Q: The target is a toxin from Hyphomonadaceae, possibly a single domain of it: MTSLRLTDDARRDLADIRAYTLGMHGRTQADRYMRVLREGLKTLRQHPAIGYPVEDIHPGYRCYQISFHRVFYKIFDDAIAVVAILHQSQLPESQFEERGFTDPNSPPEKDQT

The starting binder is: SSFFPSYDRRLRRLLAAMNRLYYRFLARRDDDDDDDDASKRVAAIYEAFLAAVLAQNTPAARRSFERMVRLLRSLQ

In silico complex, binder last:
Amino acid sequence: MTSLRLTDDARRDLADIRAYTLGMHGRTQADRYMRVLREGLKTLRQHPAIGYPVEDIHPGYRCYQISFHRVFYKIFDDAIAVVAILHQSQLPESQFEERGFTDPNSPPEKDQT
Amino acid sequence: SSFFPSYDRRLRRLLAAMNRLYYRFLARRDDDDDDDDASKRVAAIYEAFLAAVLAQNTPAARRSFERMVRLLRSLQ
């Protein structure tokens, strides 16, 4: 039973993407784009290996691009932890420094729900 | 992990190009459109493409990508 979980930072990234798209393109386009992101996350949940390893960021992290955003994640035994959802123009190194990383052998934190 | 599957550069480029087409198609459609013939054909080609990428079968992935291009052109 594979679950996909978002850290608090990744959840905030989704909210920021919706707010930006809403302000720039209106509600219809924001709803459509958020559906695209949800469909891409569904693909990632069903095919965790489809992402590309990003060794230069940290060992064990992978990246999967959904439309204009890159999803950074780690695979545990029975879960996928999404740690960031960044626009393709963003530099991921500074965001990973600011956020810290979840230990891949630890369960997700309780306060992330 | 001591083992990470990695795609060669051509598979990575094909995946990026296919995902640009696929997610653009999804973004232009409403939920009411999901069951039409075009959406079903797009989904089937995308599923075949993902299977080829996961099997690291570049020729099959390229064929599925070319089928997607032809299908989307025909829907214009």

A: All the structures and binding effects here come from computational prediction, not from laboratory experiments.

Q: With the starting binder as the template, is R12F/Y23L likely to strengthen binding?

A: No, it probably weakens it greatly. In the binder's first helix, R12 rests on target Y52, while Y23 lies against target V36, G40, I66 and S67 and hydrogen-bonds to Y64. Leucine lacks tyrosine's ring and hydroxyl, but the mutant has no reliable pose, and either replacement could be responsible.

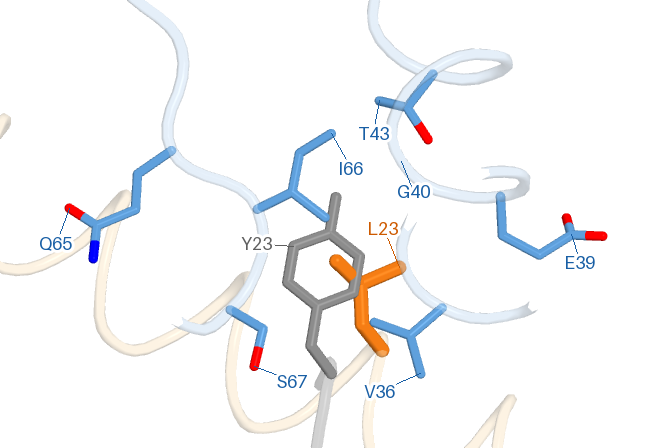
Y23L near target V36, G40, I66 and S67, with the old side chain gray, the new one orange and target residues blue. Each close-up shows one of several predicted models, with close polar atoms joined by dashes; some don't hold up in repeat predictions, and the text doesn't count them.

Q: Is N19P/D31E an upgrade?

A: No, a large predicted downgrade, with no dependable placement. Binder N19, in the first helix, hydrogen-bonds to target Y64, and binder D31, in a loop, forms a salt bridge with target R35. Glutamate keeps that charge, so the likelier culprit is proline, which removes the amide and disrupts helices.

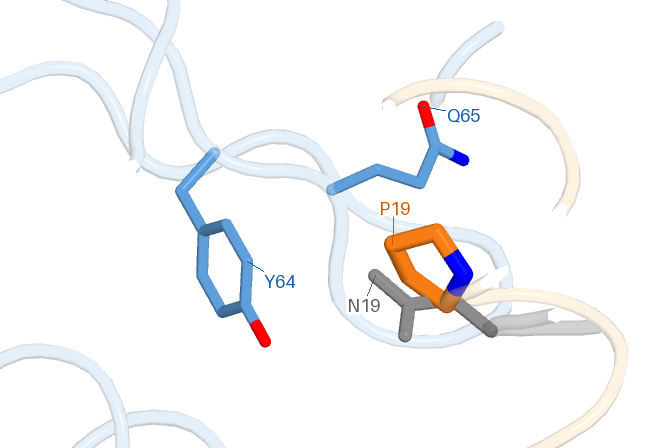
N19P near target Y64 and Q65.

Q: Does N19M alone make a worse binder than the template?

A: Yes, it is expected to bind far worse, and its pose is uncertain. Methionine suits a helix, which suggests the trouble is added bulk or the missing polar amide beside target Y64.

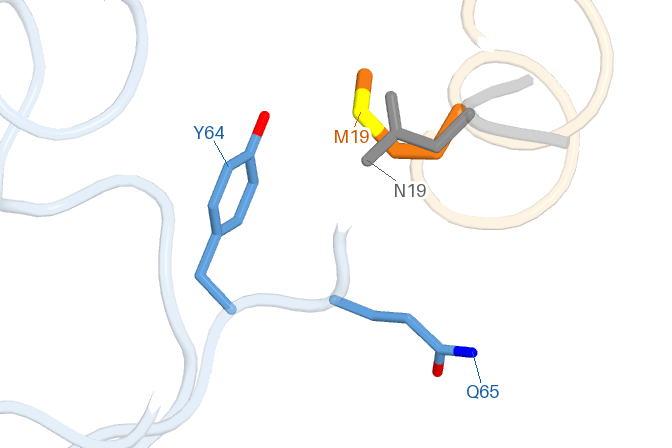
N19M beside target Y64 and Q65.

Q: Is the L15F mutant worse at binding?

A: No, they are comparable in the prediction. This first-helix position keeps touching target I50, and the ring also reaches Y64. However, binder L26 loses target E39, binder L54 loses target H47, and binder N19 shifts its hydrogen bond from target Y64 to the Q65 backbone. Gains and losses may cancel.

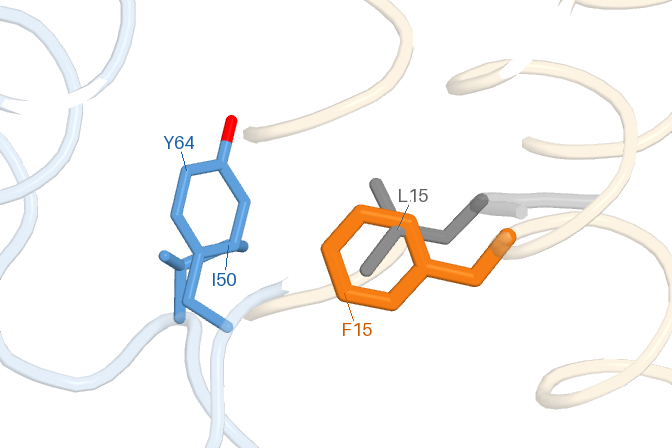
L15F with target I50 and Y64.

Q: If we swap in D31L, does the binder hold on any differently?

A: Not really; the modelled hold is about the same. Leucine trades the salt bridge for packing against target R32 and R35, and the backbone of binder L26 gains a hydrogen bond to R35. The charge pair appears dispensable.

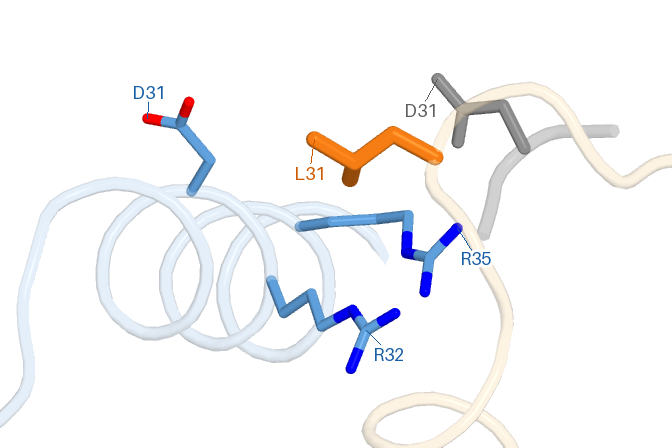
Binder D31L with target D31, R32 and R35.

Q: After Y23M/D31S, does binding go down?

A: Yes, predicted binding drops sharply, leaving no trustworthy pose. Binder position 31 has already tolerated losing its charge, so suspicion falls on Y23M. Flexible methionine can reproduce neither the flat ring nor its hydrogen bond to target Y64.

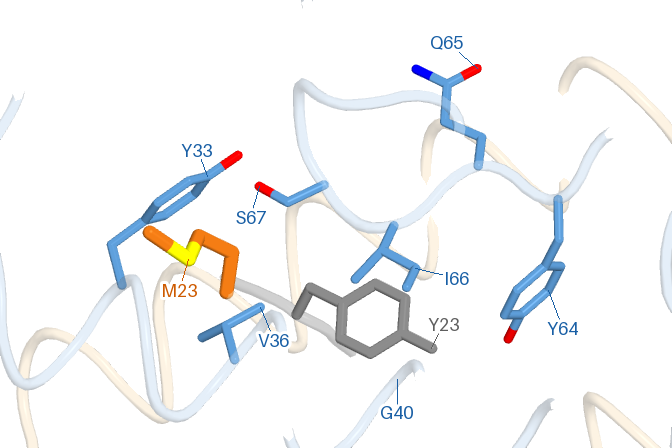
Y23M near target V36, G40, Y64 and I66.

Q: Is L50Y/L54M likely to strengthen binding?

A: No, it probably weakens it severely. Both leucines lie in the binder's second helix and cover target H47 and I50, with L54 also touching A49. That patch may need leucine's shape, though the pose is uncertain and the replacements' effects cannot be separated.

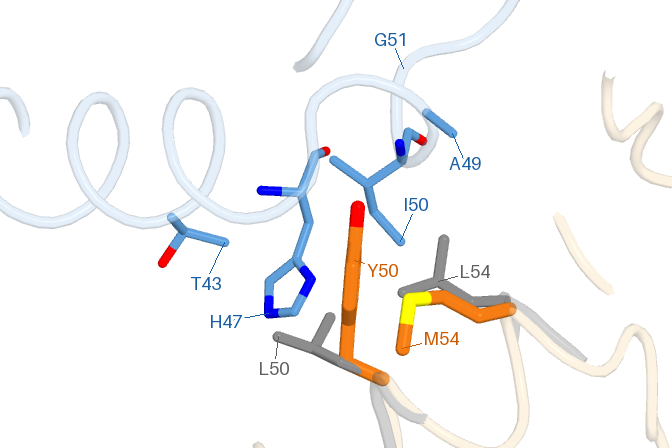
L50Y/L54M laid onto the template's pose, near target H47, A49 and I50.

Q: Would D30W/Y46N be an upgrade?

A: No, a steep downgrade in the prediction. In the binder's loop, D30 gives up a salt bridge with target R32, and tryptophan lies against target D31, R32 and R35. In the second helix, Y46 hydrogen-bonded to target Y64, whereas asparagine makes no lasting contact. Binder N19 also switches from Y64 to the Q65 backbone. Losing the ring at 46 may matter, but tryptophan could contribute.

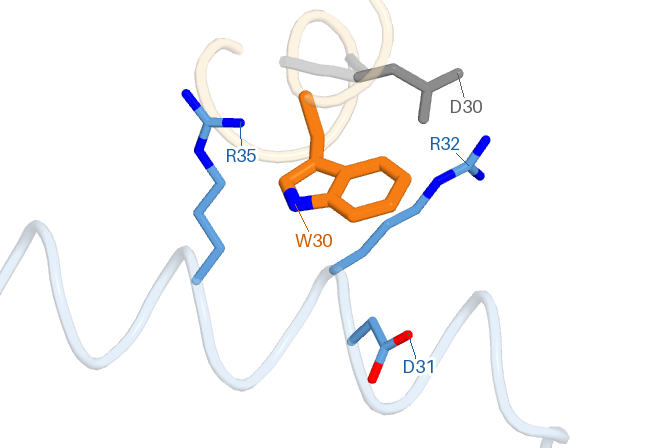
D30W against target D31, R32 and R35.

Q: Is the binder worse after L54Y?

A: Yes, it is predicted to bind much worse and has no settled pose. Tyrosine is plausibly too large or polar for leucine's place against target H47, A49 and I50.

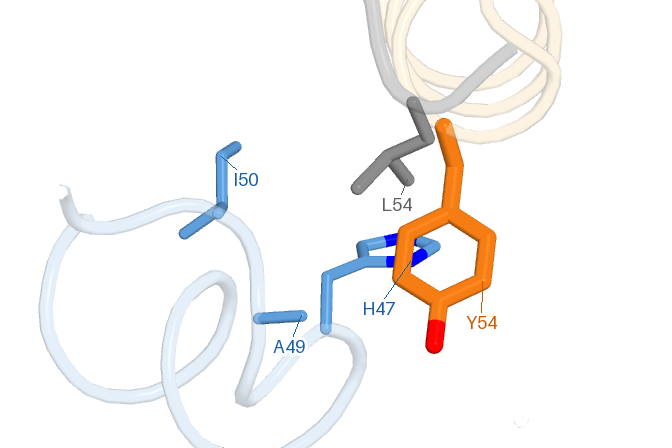
L54Y near target H47, A49 and I50.

Q: Is the P5S/L26E mutant worse than the template?

A: Yes, far worse as modelled, without a credible pose. Binder P5 is a loop residue with no stable target contact, while L26, in the first helix, leans on target E39. Glutamate there could repel E39, although an effect of P5S cannot be excluded.

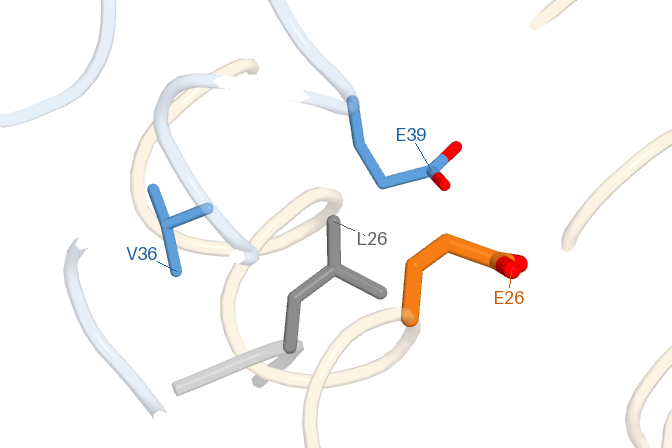
L26E near target V36 and E39.

Q: Does D30Q change the binder's hold?

A: Not really; the expected hold is much as before. Glutamine only brushes target R32 and R35, so the lost salt bridge with R32 seems to contribute little.

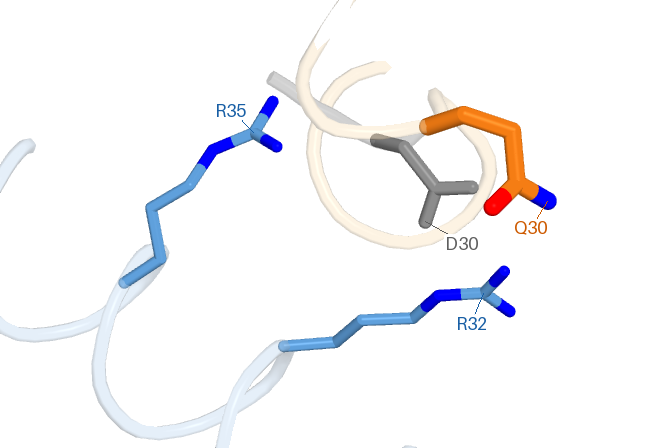
D30Q with target R32 and R35.

Q: Does binding fall after Y7S/N19D?

A: Yes, predicted binding goes down. Binder loop position 7 has no lasting target contact either way. Aspartate at 19 keeps the hydrogen bond to target Y64, and the binder's L26 backbone gains one to target R35. These contacts don't explain the decline. The new charge might be unwelcome, or Y7S might act indirectly.

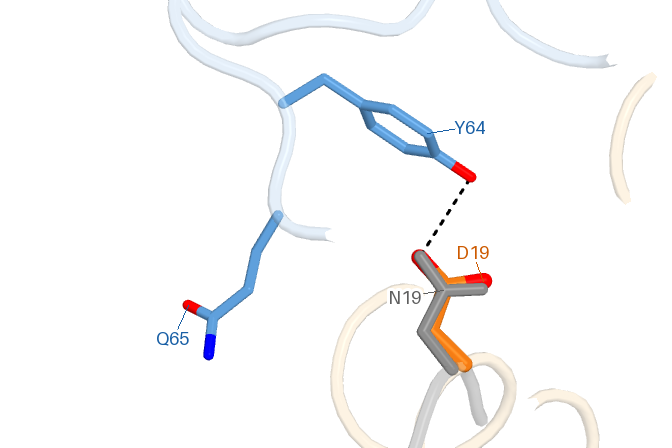
N19D beside target Y64 and Q65.

Q: Is R28H/D30Y likely to strengthen binding?

A: No, it is probably neutral. Binder R28, in the first helix, only grazed target R32, and histidine makes no regular contact. Tyrosine at 30 packs against R32 in place of the salt bridge, and the binder's L26 backbone bonds to target R35. Position 30 again seems tolerant.

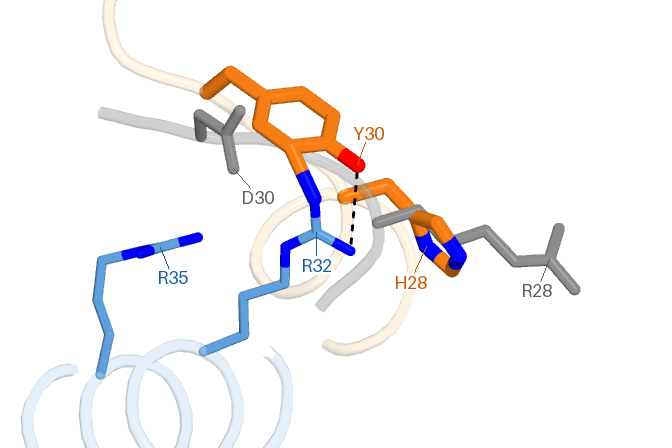
R28H/D30Y near target R32 and R35.

Q: Is A27Y an upgrade?

A: Yes, a predicted upgrade, and it becomes the template. This first-helix alanine scarcely reached target R32 and V36. Tyrosine packs against both and against Y33, and hydrogen-bonds to target Q29, apparently filling unused space. The binder's L26 backbone also bonds to target R35, but neutral mutants had that too, so the ring and hydroxyl better explain the gain.

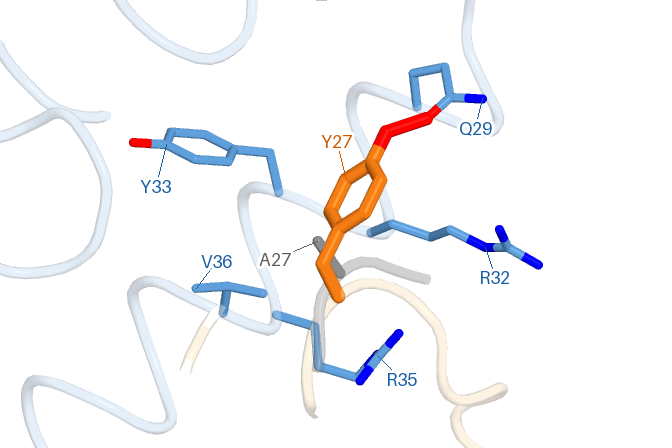
A27Y with target Q29, R32, Y33 and V36.

Q: Does adding S1K/D31K make a worse binder than this template?

A: No, it should bind about the same, by prediction, so the template stays. The binder's first residue loses a glancing contact with target P53. Binder D31 only skims target R35 in this template, as does lysine, which may be why reversing the charge matters so little.

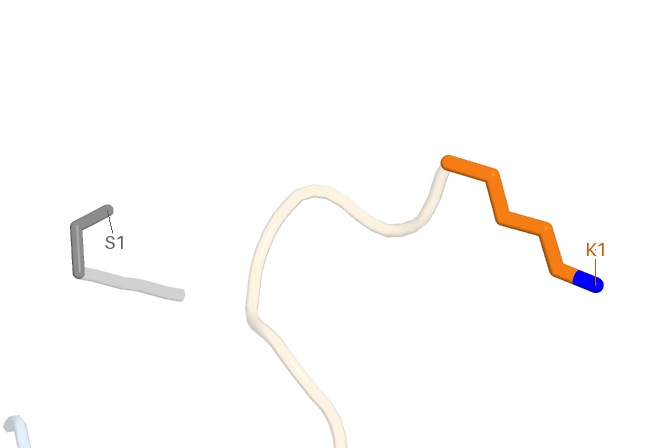
S1K, with the old binder laid onto the new pose and no target residue close enough to draw.

Q: Is the D31E/Y46F mutant worse at binding than the template?

A: No, it is predicted to be better, and both replacements are kept. Binder E31 makes no lasting contact. F46 loses the hydrogen bond to target Y64 and lightly touches T43 and Y64. Meanwhile, binder Y23 gains packing against Y64, and binder N19 moves its hydrogen bond to the target's Q65 backbone. Dropping the hydroxyl while keeping the ring may let these neighbors settle, but neither replacement is assessed alone.

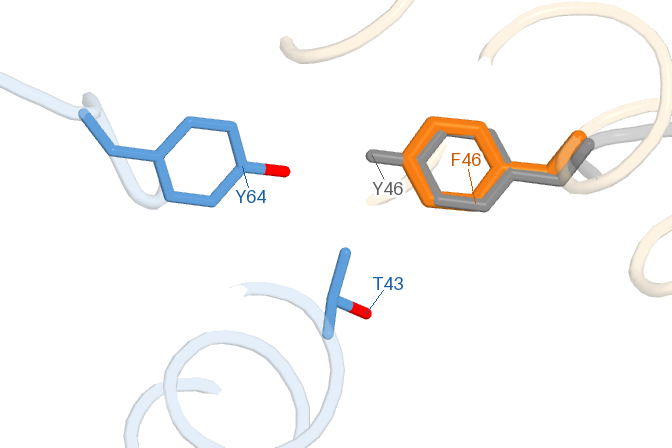
Y46F beside target T43 and Y64.

Q: Which design is best overall?

A: The one carrying A27Y/D31E/Y46F, which has a confidently modelled interface and is predicted to bind far better than the starting binder: SSFFPSYDRRLRRLLAAMNRLYYRFLYRRDEDDDDDDASKRVAAIFEAFLAAVLAQNTPAARRSFERMVRLLRSLQ

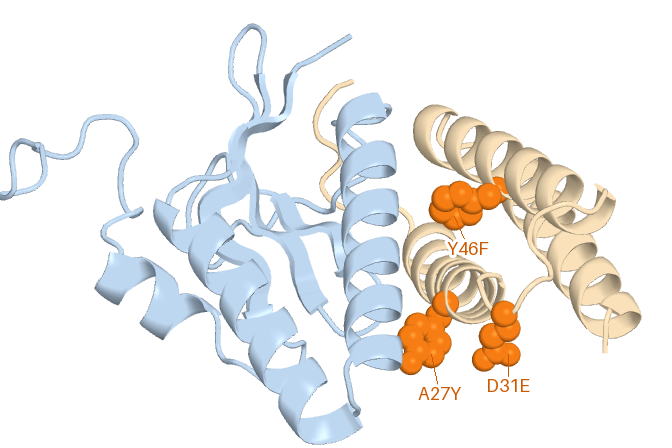
The whole final complex, with the target pale blue, the binder pale orange and side chains that differ from the start as orange spheres.

Q: What does this target want from a binder?

A: The predictions favor tyrosines at binder positions 23 and 27, each combining ring packing with a hydrogen bond. Y23 covers target V36, G40, Y64, I66 and S67, while Y27 reaches Q29, R32, Y33 and V36. They also favor asparagine at binder 19, against target Y64 and the Q65 backbone, and probably a ring without a hydroxyl at 46.

Binder L15, L50, V53 and L54 supply hydrophobic cover around target I50. At the edges, binder R12 meets target Y52, binder L26 meets target E39, and binder E47 hydrogen-bonds to target H47. Binder loop positions 30 and 31 accept varied side chains and seem not to need salt bridges.

The predictions argue most directly against methionine at binder 19 and tyrosine at 54. On the less certain evidence of paired replacements, they also disfavor proline or aspartate at 19, losing the ring at 23 or 46, an acid at 26, and replacing the leucines at 50 and 54 together.